# Mutating a minibinder at a mixed polar and nonpolar site on an exonuclease

This exonuclease site sets nonpolar loop side chains beside both acidic and basic groups. A binder must cover the former without stranding the latter away from water or a polar partner.

Target sequence: MSRFIALDFETADQGRDSACSLALVMVENGRVTETWHRLIRPPRARMLYTHIHGITWDMVAEQPDFGHIWPEIRERVDSAPFLVAHNAPFDKGVLAESCRAYGFAAPLVPFVCTVKAARETWNLRPTKLPDVCRYLAQPLNHHDALSDAVACAEILLAAMRDGYDPSRQMSLSR

Starting binder sequence: NEEEDEDLTEDERAFREKSVEYTAEVIRKEWAKANGGKELTPEQKEEMSEEIDEAARAIARLYR

In silico complex, binder last:
């Protein structure tokens, strides 16, 4: 039995503190049990990546910032056995810098990367999120934080069904 | 070890190129506005170019 939280950030500019969307997907006993998704007002009104994720300043200007969003969910994240993301170093960096910028301690919870899980389980190349989802026939609305986070959860669940042990990525954690 | 740019499909490459063009244009407009419509100095142009390059490199990480 494993419990984990898959997550996905979208960012507004090149700053690692510029989260403009966060989705969490809670998994318990091999099933998604809850989803959580919020738009976030980034610290600057520069939206460099709207072409990629569709998020404009108008969509986020009146949303709470990370400092108001994070308390809603931090306890669940802190108590999770591990977090899951596709290309996890990216999301880990965004989370860490967002926490630092708003005066929170970064979670100590380990990350499991679904790129690595997919490569080790299925020897897939290429291994971008759409490639893995295509291999698994998993639906994807790519660059939507909730869709991407659901896909991450499903990828890891599929890898575990095929024998992948996520603890392989946690030897240095906690 | 996580740079997989060579494995993009033709459509993915085209989309990334348009994303880079979009991002560059946003940055150029910001610089023009901040400079009051005056021509940028060579130092300002270099600084703007560096910012564009940094933002474009970040796009690869967004295509995860």
């Amino acid at each position: 039995m494993s419990r984990f939280i898959a997550l996905d950030f979208e960012t507004a500019d090149q700053g690692r503190d510029s989260a403009c969307s966060l989705a969490l997907v809670m998994v318990e006993n091999g099933r998604v049990t809850e989803t959580w998704h919020r738009l976030i007002r980034p610290p600057r009104a520069r939206m460099l990546y709207t072409h990629i994720h569709g998020i404009t300043w108008d969509m986020v200007a009146e949303q709470p910032d990370f400092g108001h969003i994070w308390p809603e969910i931090r306890e669940r994240v802190d108590s999770a056995p591990f977090l899951v993301a596709h290309n996890a170093p990216f999301d880990k960096g965004v989370l860490a810098e967002s926490c630092r910028a708003y005066g929170f301690a970064a979670p100590l919870v380990p990350f499991v990367c679904t790129v690595k899980a997919a490569r080790e389980t299925w020897n897939l190349r290429p291994t971008k999120l759409p490639d893995v989802c295509r291999y698994l026939a998993q639906p994807l609305n790519h660059h939507d934080a909730l869709s991407d986070a659901v896909a991450c959860a499903e990828i890891l669940l599929a890898a575990m069904r095929d024998g992948y042990d996520p603890s392989r990525q946690m030897s240095l954690s906690r | 070890n996580e740079e997989e740019d060579e494995d993009l499909t033709e459509d993915e490459r085209a989309f990334r190129e348009k994303s880079v063009e979009y991002t560059a244009e946003v940055i150029r407009k910001e610089w023009a506005k901040a400079n009051g419509g005056k021509e940028l100095t060579p130092e300002q142009k270099e600084e703007m170019s560096e910012e564009i390059d940094e933002a474009a490199r970040a796009i690869a990480r967004l295509y995860r």

The starting minibinder lays two helices against the target loop spanning R46 to I52. All structures and binding effects here are computed predictions, not experimental findings. Each round mutates the parent, the best binder so far, which stays unchanged unless stated otherwise.

## Round 1

The mutations are D to E at position 7, which touches target P126, and E to D at position 51, which pairs with target R46. The predicted result is improved binding, and this variant becomes the parent. Both contacts persist, and binder E7 adds a backbone hydrogen bond with target K128. Neither mutation can be credited alone.

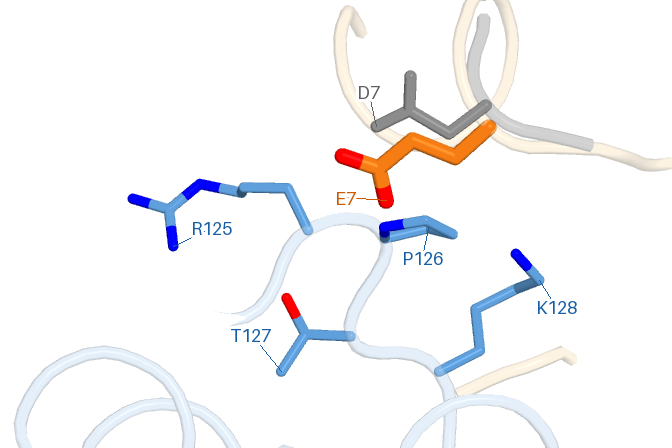
D to E at position 7 near target P126 and K128, with the old side chain gray, the new orange and target residues blue. Each close-up shows one of several predicted models, with close polar atoms joined by dashes; the discussion ignores those that don't recur across predictions.

## Round 2

E to D at position 7 alters the contact with target P126 and K128, while A to Q at position 58 enlarges a residue grazing target Q14 and Y49. With both in place, the binder is predicted to underperform the parent. Binder D7 disengages, whereas Q58 hydrogen-bonds to both its target neighbors, perhaps without repaying the cost of shedding water.

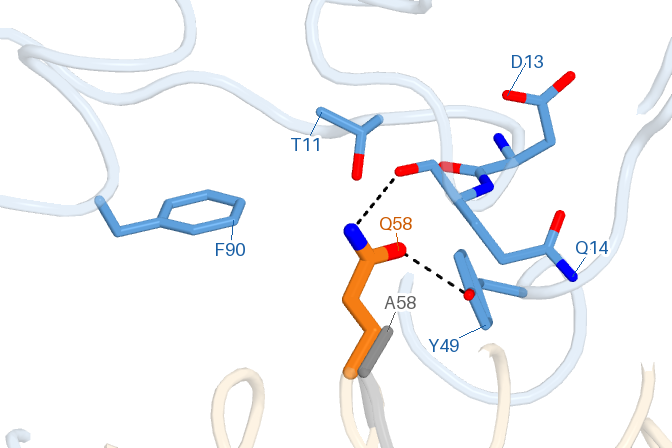
A to Q at position 58 near target Q14 and Y49.

## Round 3

E to H at position 7, beside target P126 and K128, accompanies F to R at position 15, which rests on target H51 and I52. Introducing them gives essentially no shift in predicted binding. Binder H7 only brushes target P126 and binder R15 has no lasting contact, suggesting that neither original side chain is essential.

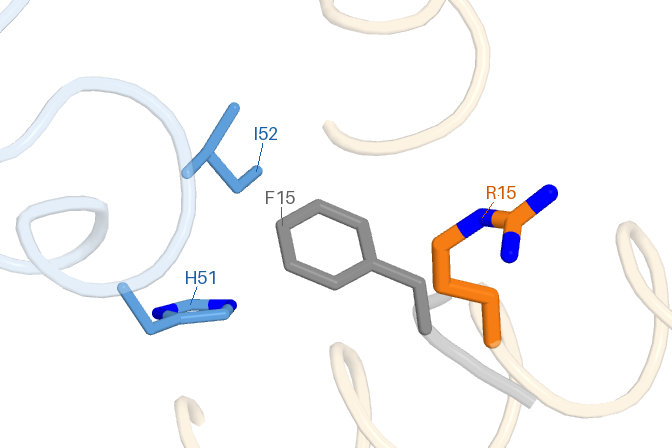
F to R at position 15 near target H51 and I52.

## Round 4

T to W at position 23 and I to W at position 27 replace residues lying against target L48, the threonine also hydrogen-bonding to its backbone. In this variant, the modelled interaction is greatly weakened. No reliable bound arrangement emerges, possibly because two indole rings cannot fit here.

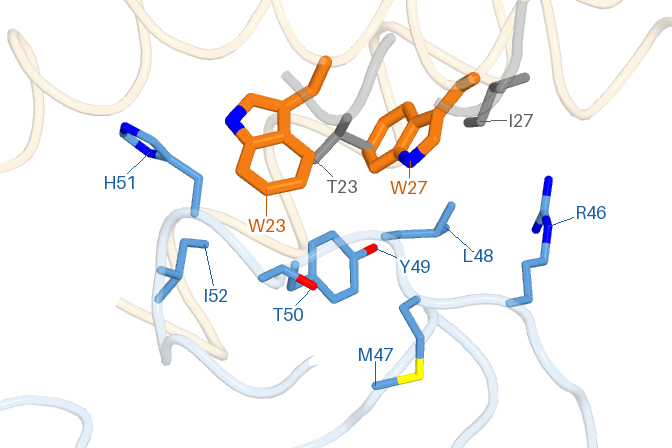
T to W at position 23 and I to W at position 27, overlaid on the parent's pose near target L48.

## Round 5

The mutations are S to N at position 19 (contacting target H51 and I52), D to N at 51 (paired with target R46) and A to S at 55 (backbone-bonded to target Y49). Swapping them in leaves a far weaker predicted binder. Its placement is uncertain; lost charge or crowding at the small residues could contribute.

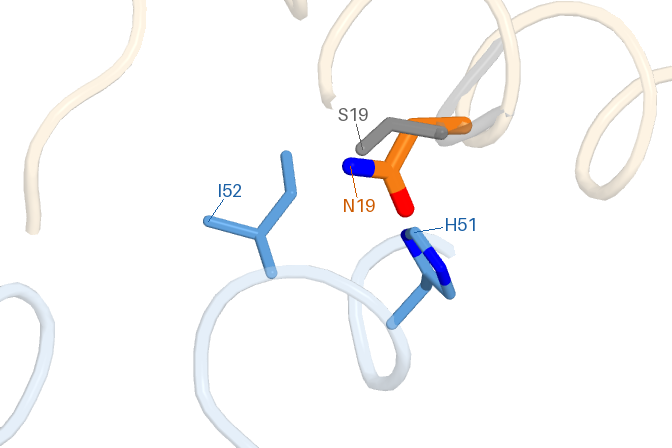
S to N at position 19, overlaid on the parent's pose near target H51 and I52.

## Round 6

E to M at position 7, beside target P126 and K128, joins A to L at position 58, which skims target Q14 and Y49. The pair likely leaves modelled complex formation unaffected. Binder M7 meets target R125 and P126, and binder L58 meets target Y49, but reduced packing around target I52 may offset these gains.

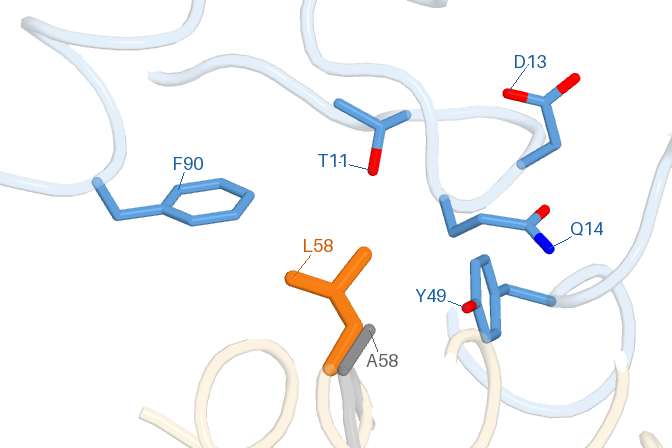
A to L at position 58 near target Q14 and Y49.

## Round 7

This round combines E to V at position 7 (touching target P126 and K128), K to L at 18 (grazing target H51) and E to F at 30 (paired with target R46). The predicted result is that binding deteriorates sharply. No dependable complex emerges, and removing the carboxylate beside target R46 is one plausible cause.

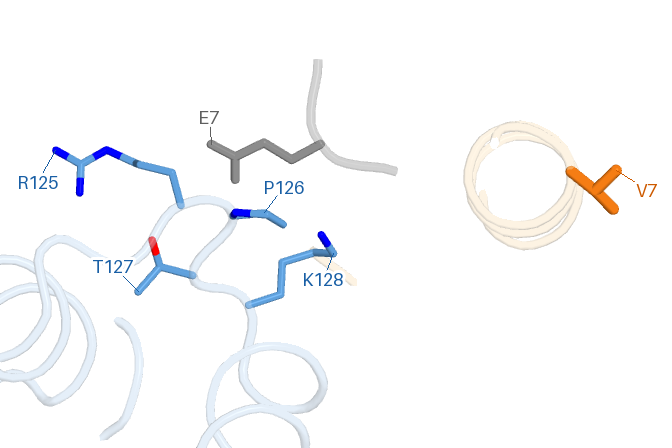
E to V at position 7, overlaid on the parent's pose near target P126 and K128.

## Round 8

L to E at position 8 replaces a contact with target K128, and Y to N at position 22 replaces a ring against target T50 and H51. With these in place, computed binding falls below the parent's. Binder E8 scarcely reaches the lysine, and N22 keeps only the histidine, so lost nonpolar coverage may be responsible.

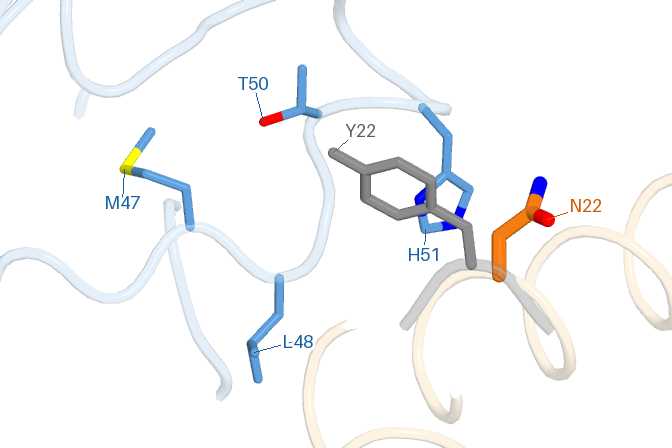
Y to N at position 22 near target T50 and H51.

## Round 9

The mutations are S to L at position 19 (contacting target H51 and I52), E to I at 54 (against target Q14) and A to S at 55 (backbone-bonded to target Y49). Introducing them brings a steep predicted decline. All keep their partners, but leucine cannot make serine's side-chain hydrogen bond to target H51, perhaps a partial explanation.

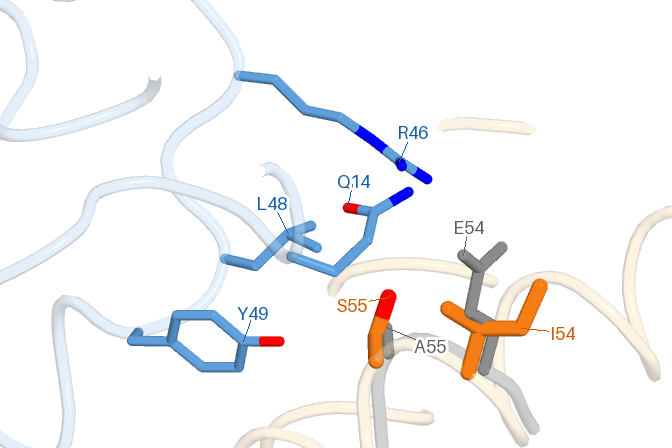
A to S at position 55 and E to I at position 54 near target Q14 and Y49.

## Round 10

L to G at position 8, against target K128, accompanies L to I at position 62, against target Y49, I52 and F90. In this variant, the predicted interaction is weakened. Binder I62 retains its partners, while target K128 loses both the leucine and its salt bridge to binder E12. Glycine may loosen this binder loop.

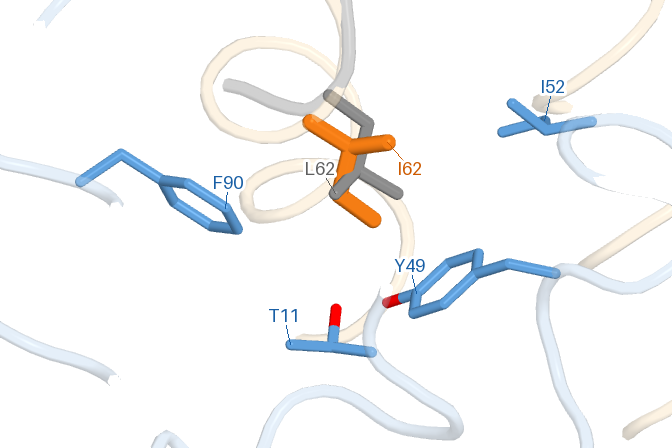
L to I at position 62 near target Y49, I52 and F90.

## Round 11

E to M at position 12 replaces a salt-bridge partner of target K128, and L to M at position 62 alters the contact with target Y49, I52 and F90. These swaps leave a weaker predicted binder. Binder M12 disengages and M62 no longer reaches target F90. The missing charge pair may contribute.

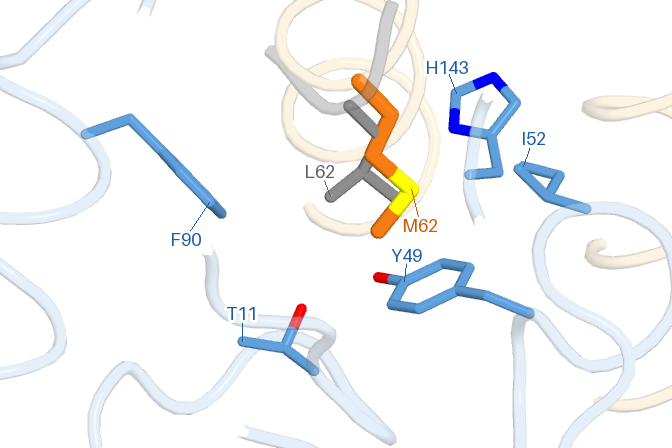
L to M at position 62 near target Y49, I52 and F90.

## Round 12

This round combines E to Q at position 3 (without a stable partner), A to S at 58 (grazing target Q14 and Y49) and L to V at 62 (against target Y49, I52 and F90). Together they are expected to strongly disfavor complex formation. Binder S58 hydrogen-bonds to target Y49, while contacts with target F90 and K128 thin out. These changes identify no single cause.

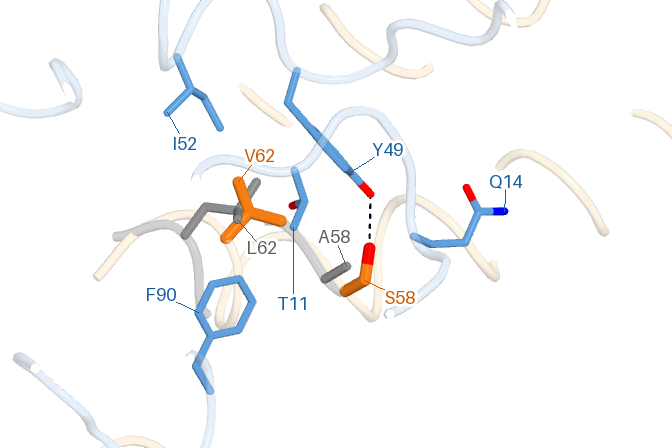
L to V at position 62 and A to S at position 58 near target Q14, Y49 and F90.

## Round 13

E to L at position 7, beside target P126 and K128, joins R to V at position 64, which forms salt bridges with target D8 and D91. The predicted result is poorer binding. Binder L7 keeps target P126, and binder V64 keeps only target N87. Since position 7 tolerates other replacements, losing arginine is the likelier cause.

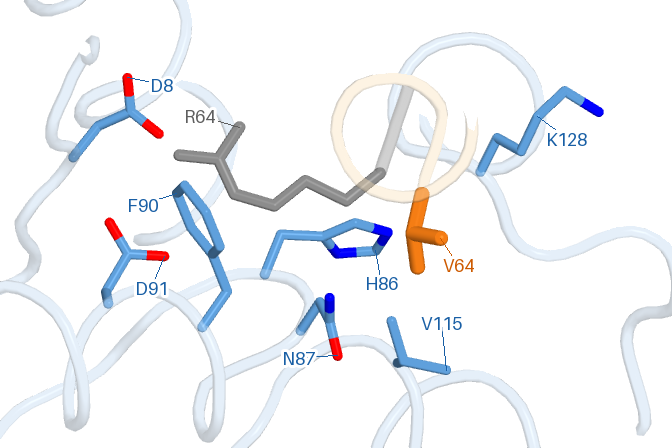
R to V at position 64 near target D8, N87 and D91.

## Round 14

The mutations are T to A at position 23, which touches and hydrogen-bonds to target L48, and Y to D at position 63, against target I52. With both in place, the binder is predicted to outbind the parent, and replaces it. Binder A23 still touches target L48, now joined by binder Y22, while D63 lightly contacts target K128 and H143. Closer helix seating or favorable charge could explain the gain.

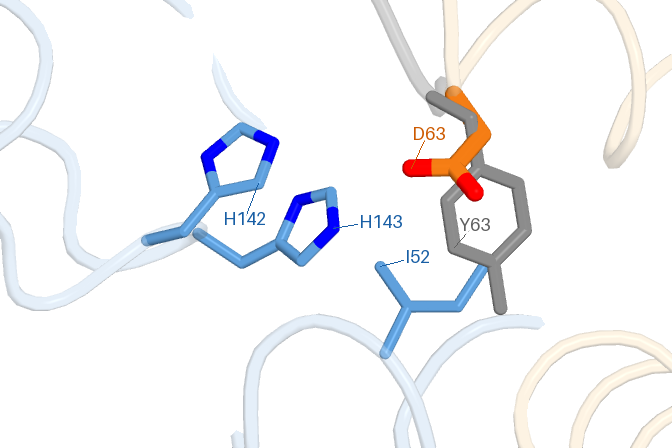
Y to D at position 63 near target I52, H142 and H143.

## Round 15

A to I at position 23, against target L48, accompanies A to N at position 55, which skims target Q14, L48 and Y49. Introducing them produces a large drop in predicted binding. Binder I23 shifts to target H51, and binder N55 hydrogen-bonds to target Q14 and Y49. Other contacts with target H51 disappear, suggesting that added bulk displaces the helices.

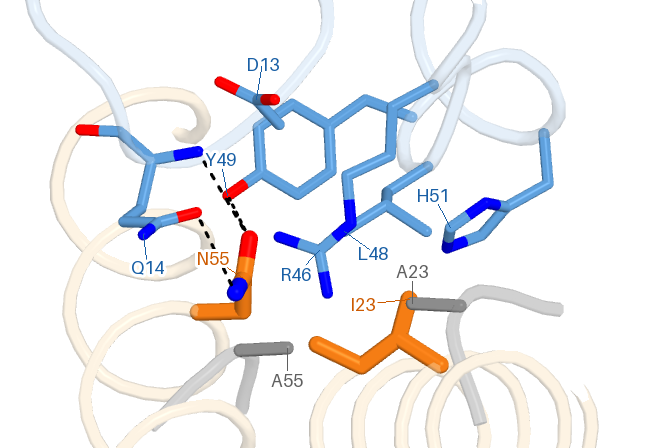
A to N at position 55 and A to I at position 23 near target Q14, L48, Y49 and H51.

## Round 16

D to L at position 51, paired with target R46, joins A to S at position 55, close to target Q14, L48 and Y49. In this variant, the computed interaction is weakened. Both new residues make only glancing contacts, and the lost salt bridge is a plausible cause.

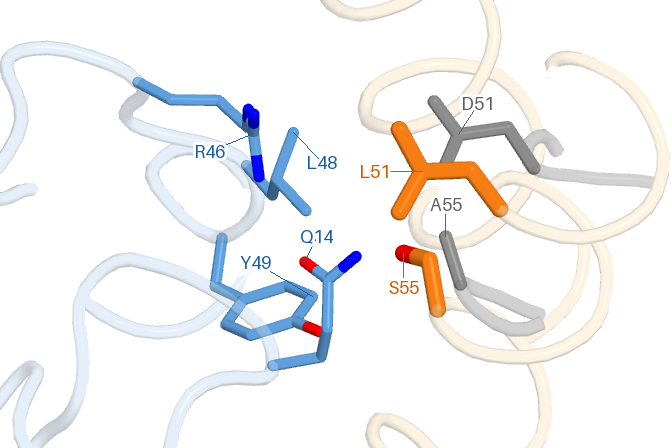
D to L at position 51 and A to S at position 55 near target R46 and Y49.

## Round 17

S to E at position 19 alters contacts with target H51 and I52, and V to I at position 26 enlarges a residue against target L48. Swapping them in leaves a weaker predicted binder. Both keep their neighbors, but serine's side-chain hydrogen bond disappears and binder F15 disengages, possibly through crowding.

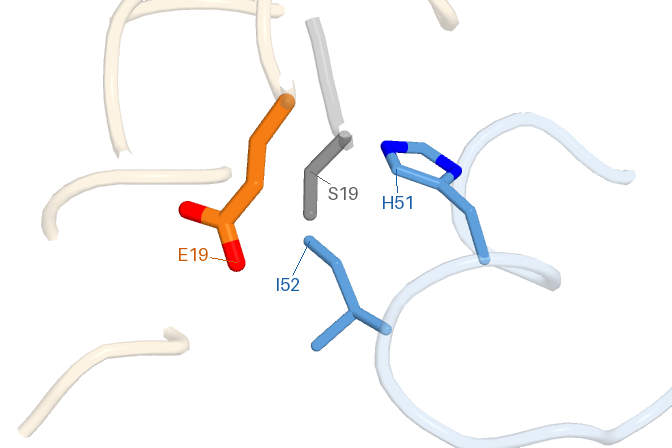
S to E at position 19 near target H51 and I52.

## Round 18

Y to R at position 22, covering target L48, T50 and H51, accompanies E to K at position 30, paired with target R46. The pair is expected to heavily disfavor complex formation. The binder cannot be placed reliably; charge repulsion and loss of the ring are both plausible reasons.

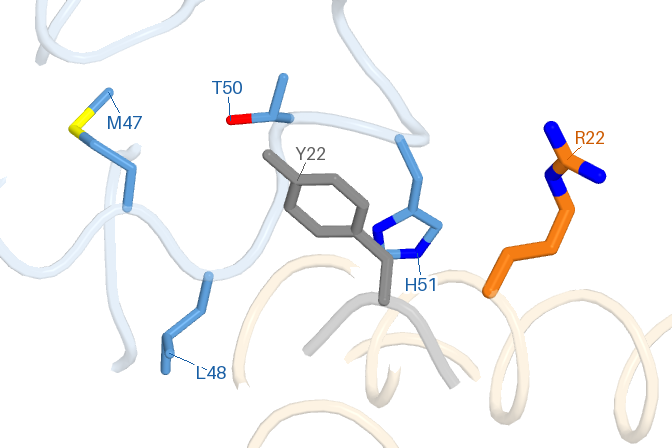
Y to R at position 22, overlaid on the parent's pose near target L48, T50 and H51.

## Round 19

The mutations are E to D at position 30 (paired with target R46), E to D at 54 (grazing target Q14) and L to V at 62 (against target Y49 and F90). The predicted result is improved binding, and all three are kept. Binder D30 preserves the salt bridge, D54 hydrogen-bonds to target Q14, and binder V62 touches target Y49 and I52. The shorter acids may fit better, though no mutation is isolated.

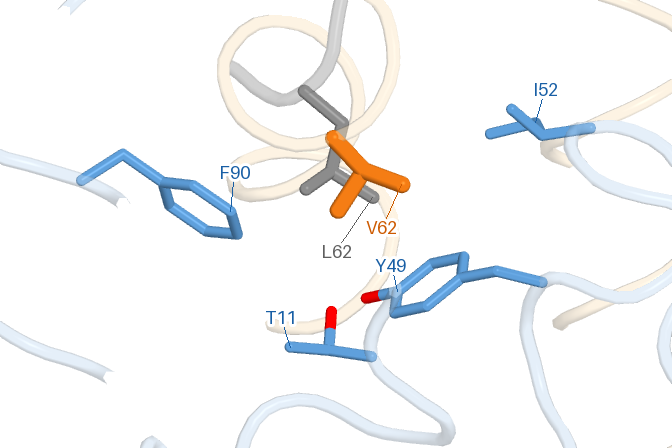
L to V at position 62 near target Y49, I52 and F90.

## What the predictions favor

The best design comes from round 19 and is predicted to bind far better than the start. It carries E7, A23, D30, D51, D54, V62 and D63.

Final binder sequence: NEEEDEELTEDERAFREKSVEYAAEVIRKDWAKANGGKELTPEQKEEMSEDIDDAARAIARVDR

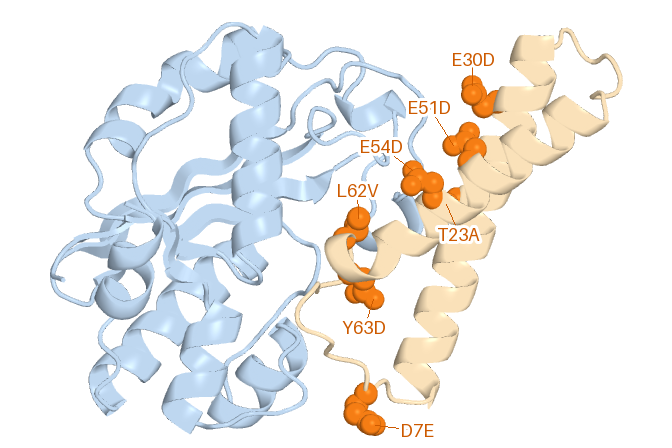
The final complex, with the target pale blue, the binder pale orange and side chains differing from the start as orange spheres.

Because mutations come in groups, preferences at single positions are inferences. The predictions favor complementary charges: acids at binder positions 30 and 51 for target R46, glutamate at 12 for target K128, and arginine at 64 for target D8 and D91. Aspartate at 54 suits target Q14, and aspartate at 63 suits target H143.

They also favor close nonpolar coverage, with binder Y22, A23, V26 and I27 around target L48, binder I59 and V62 on target Y49 and I52, and binder L8 against target K128. Binder positions 7 and 15 appear more permissive. The models do best with small residues facing the central target loop, namely serine at 19 and alanine at 23 and 55. They disfavor designs that enlarge these residues, even when new hydrogen bonds form, or that neutralize or reverse the paired charges.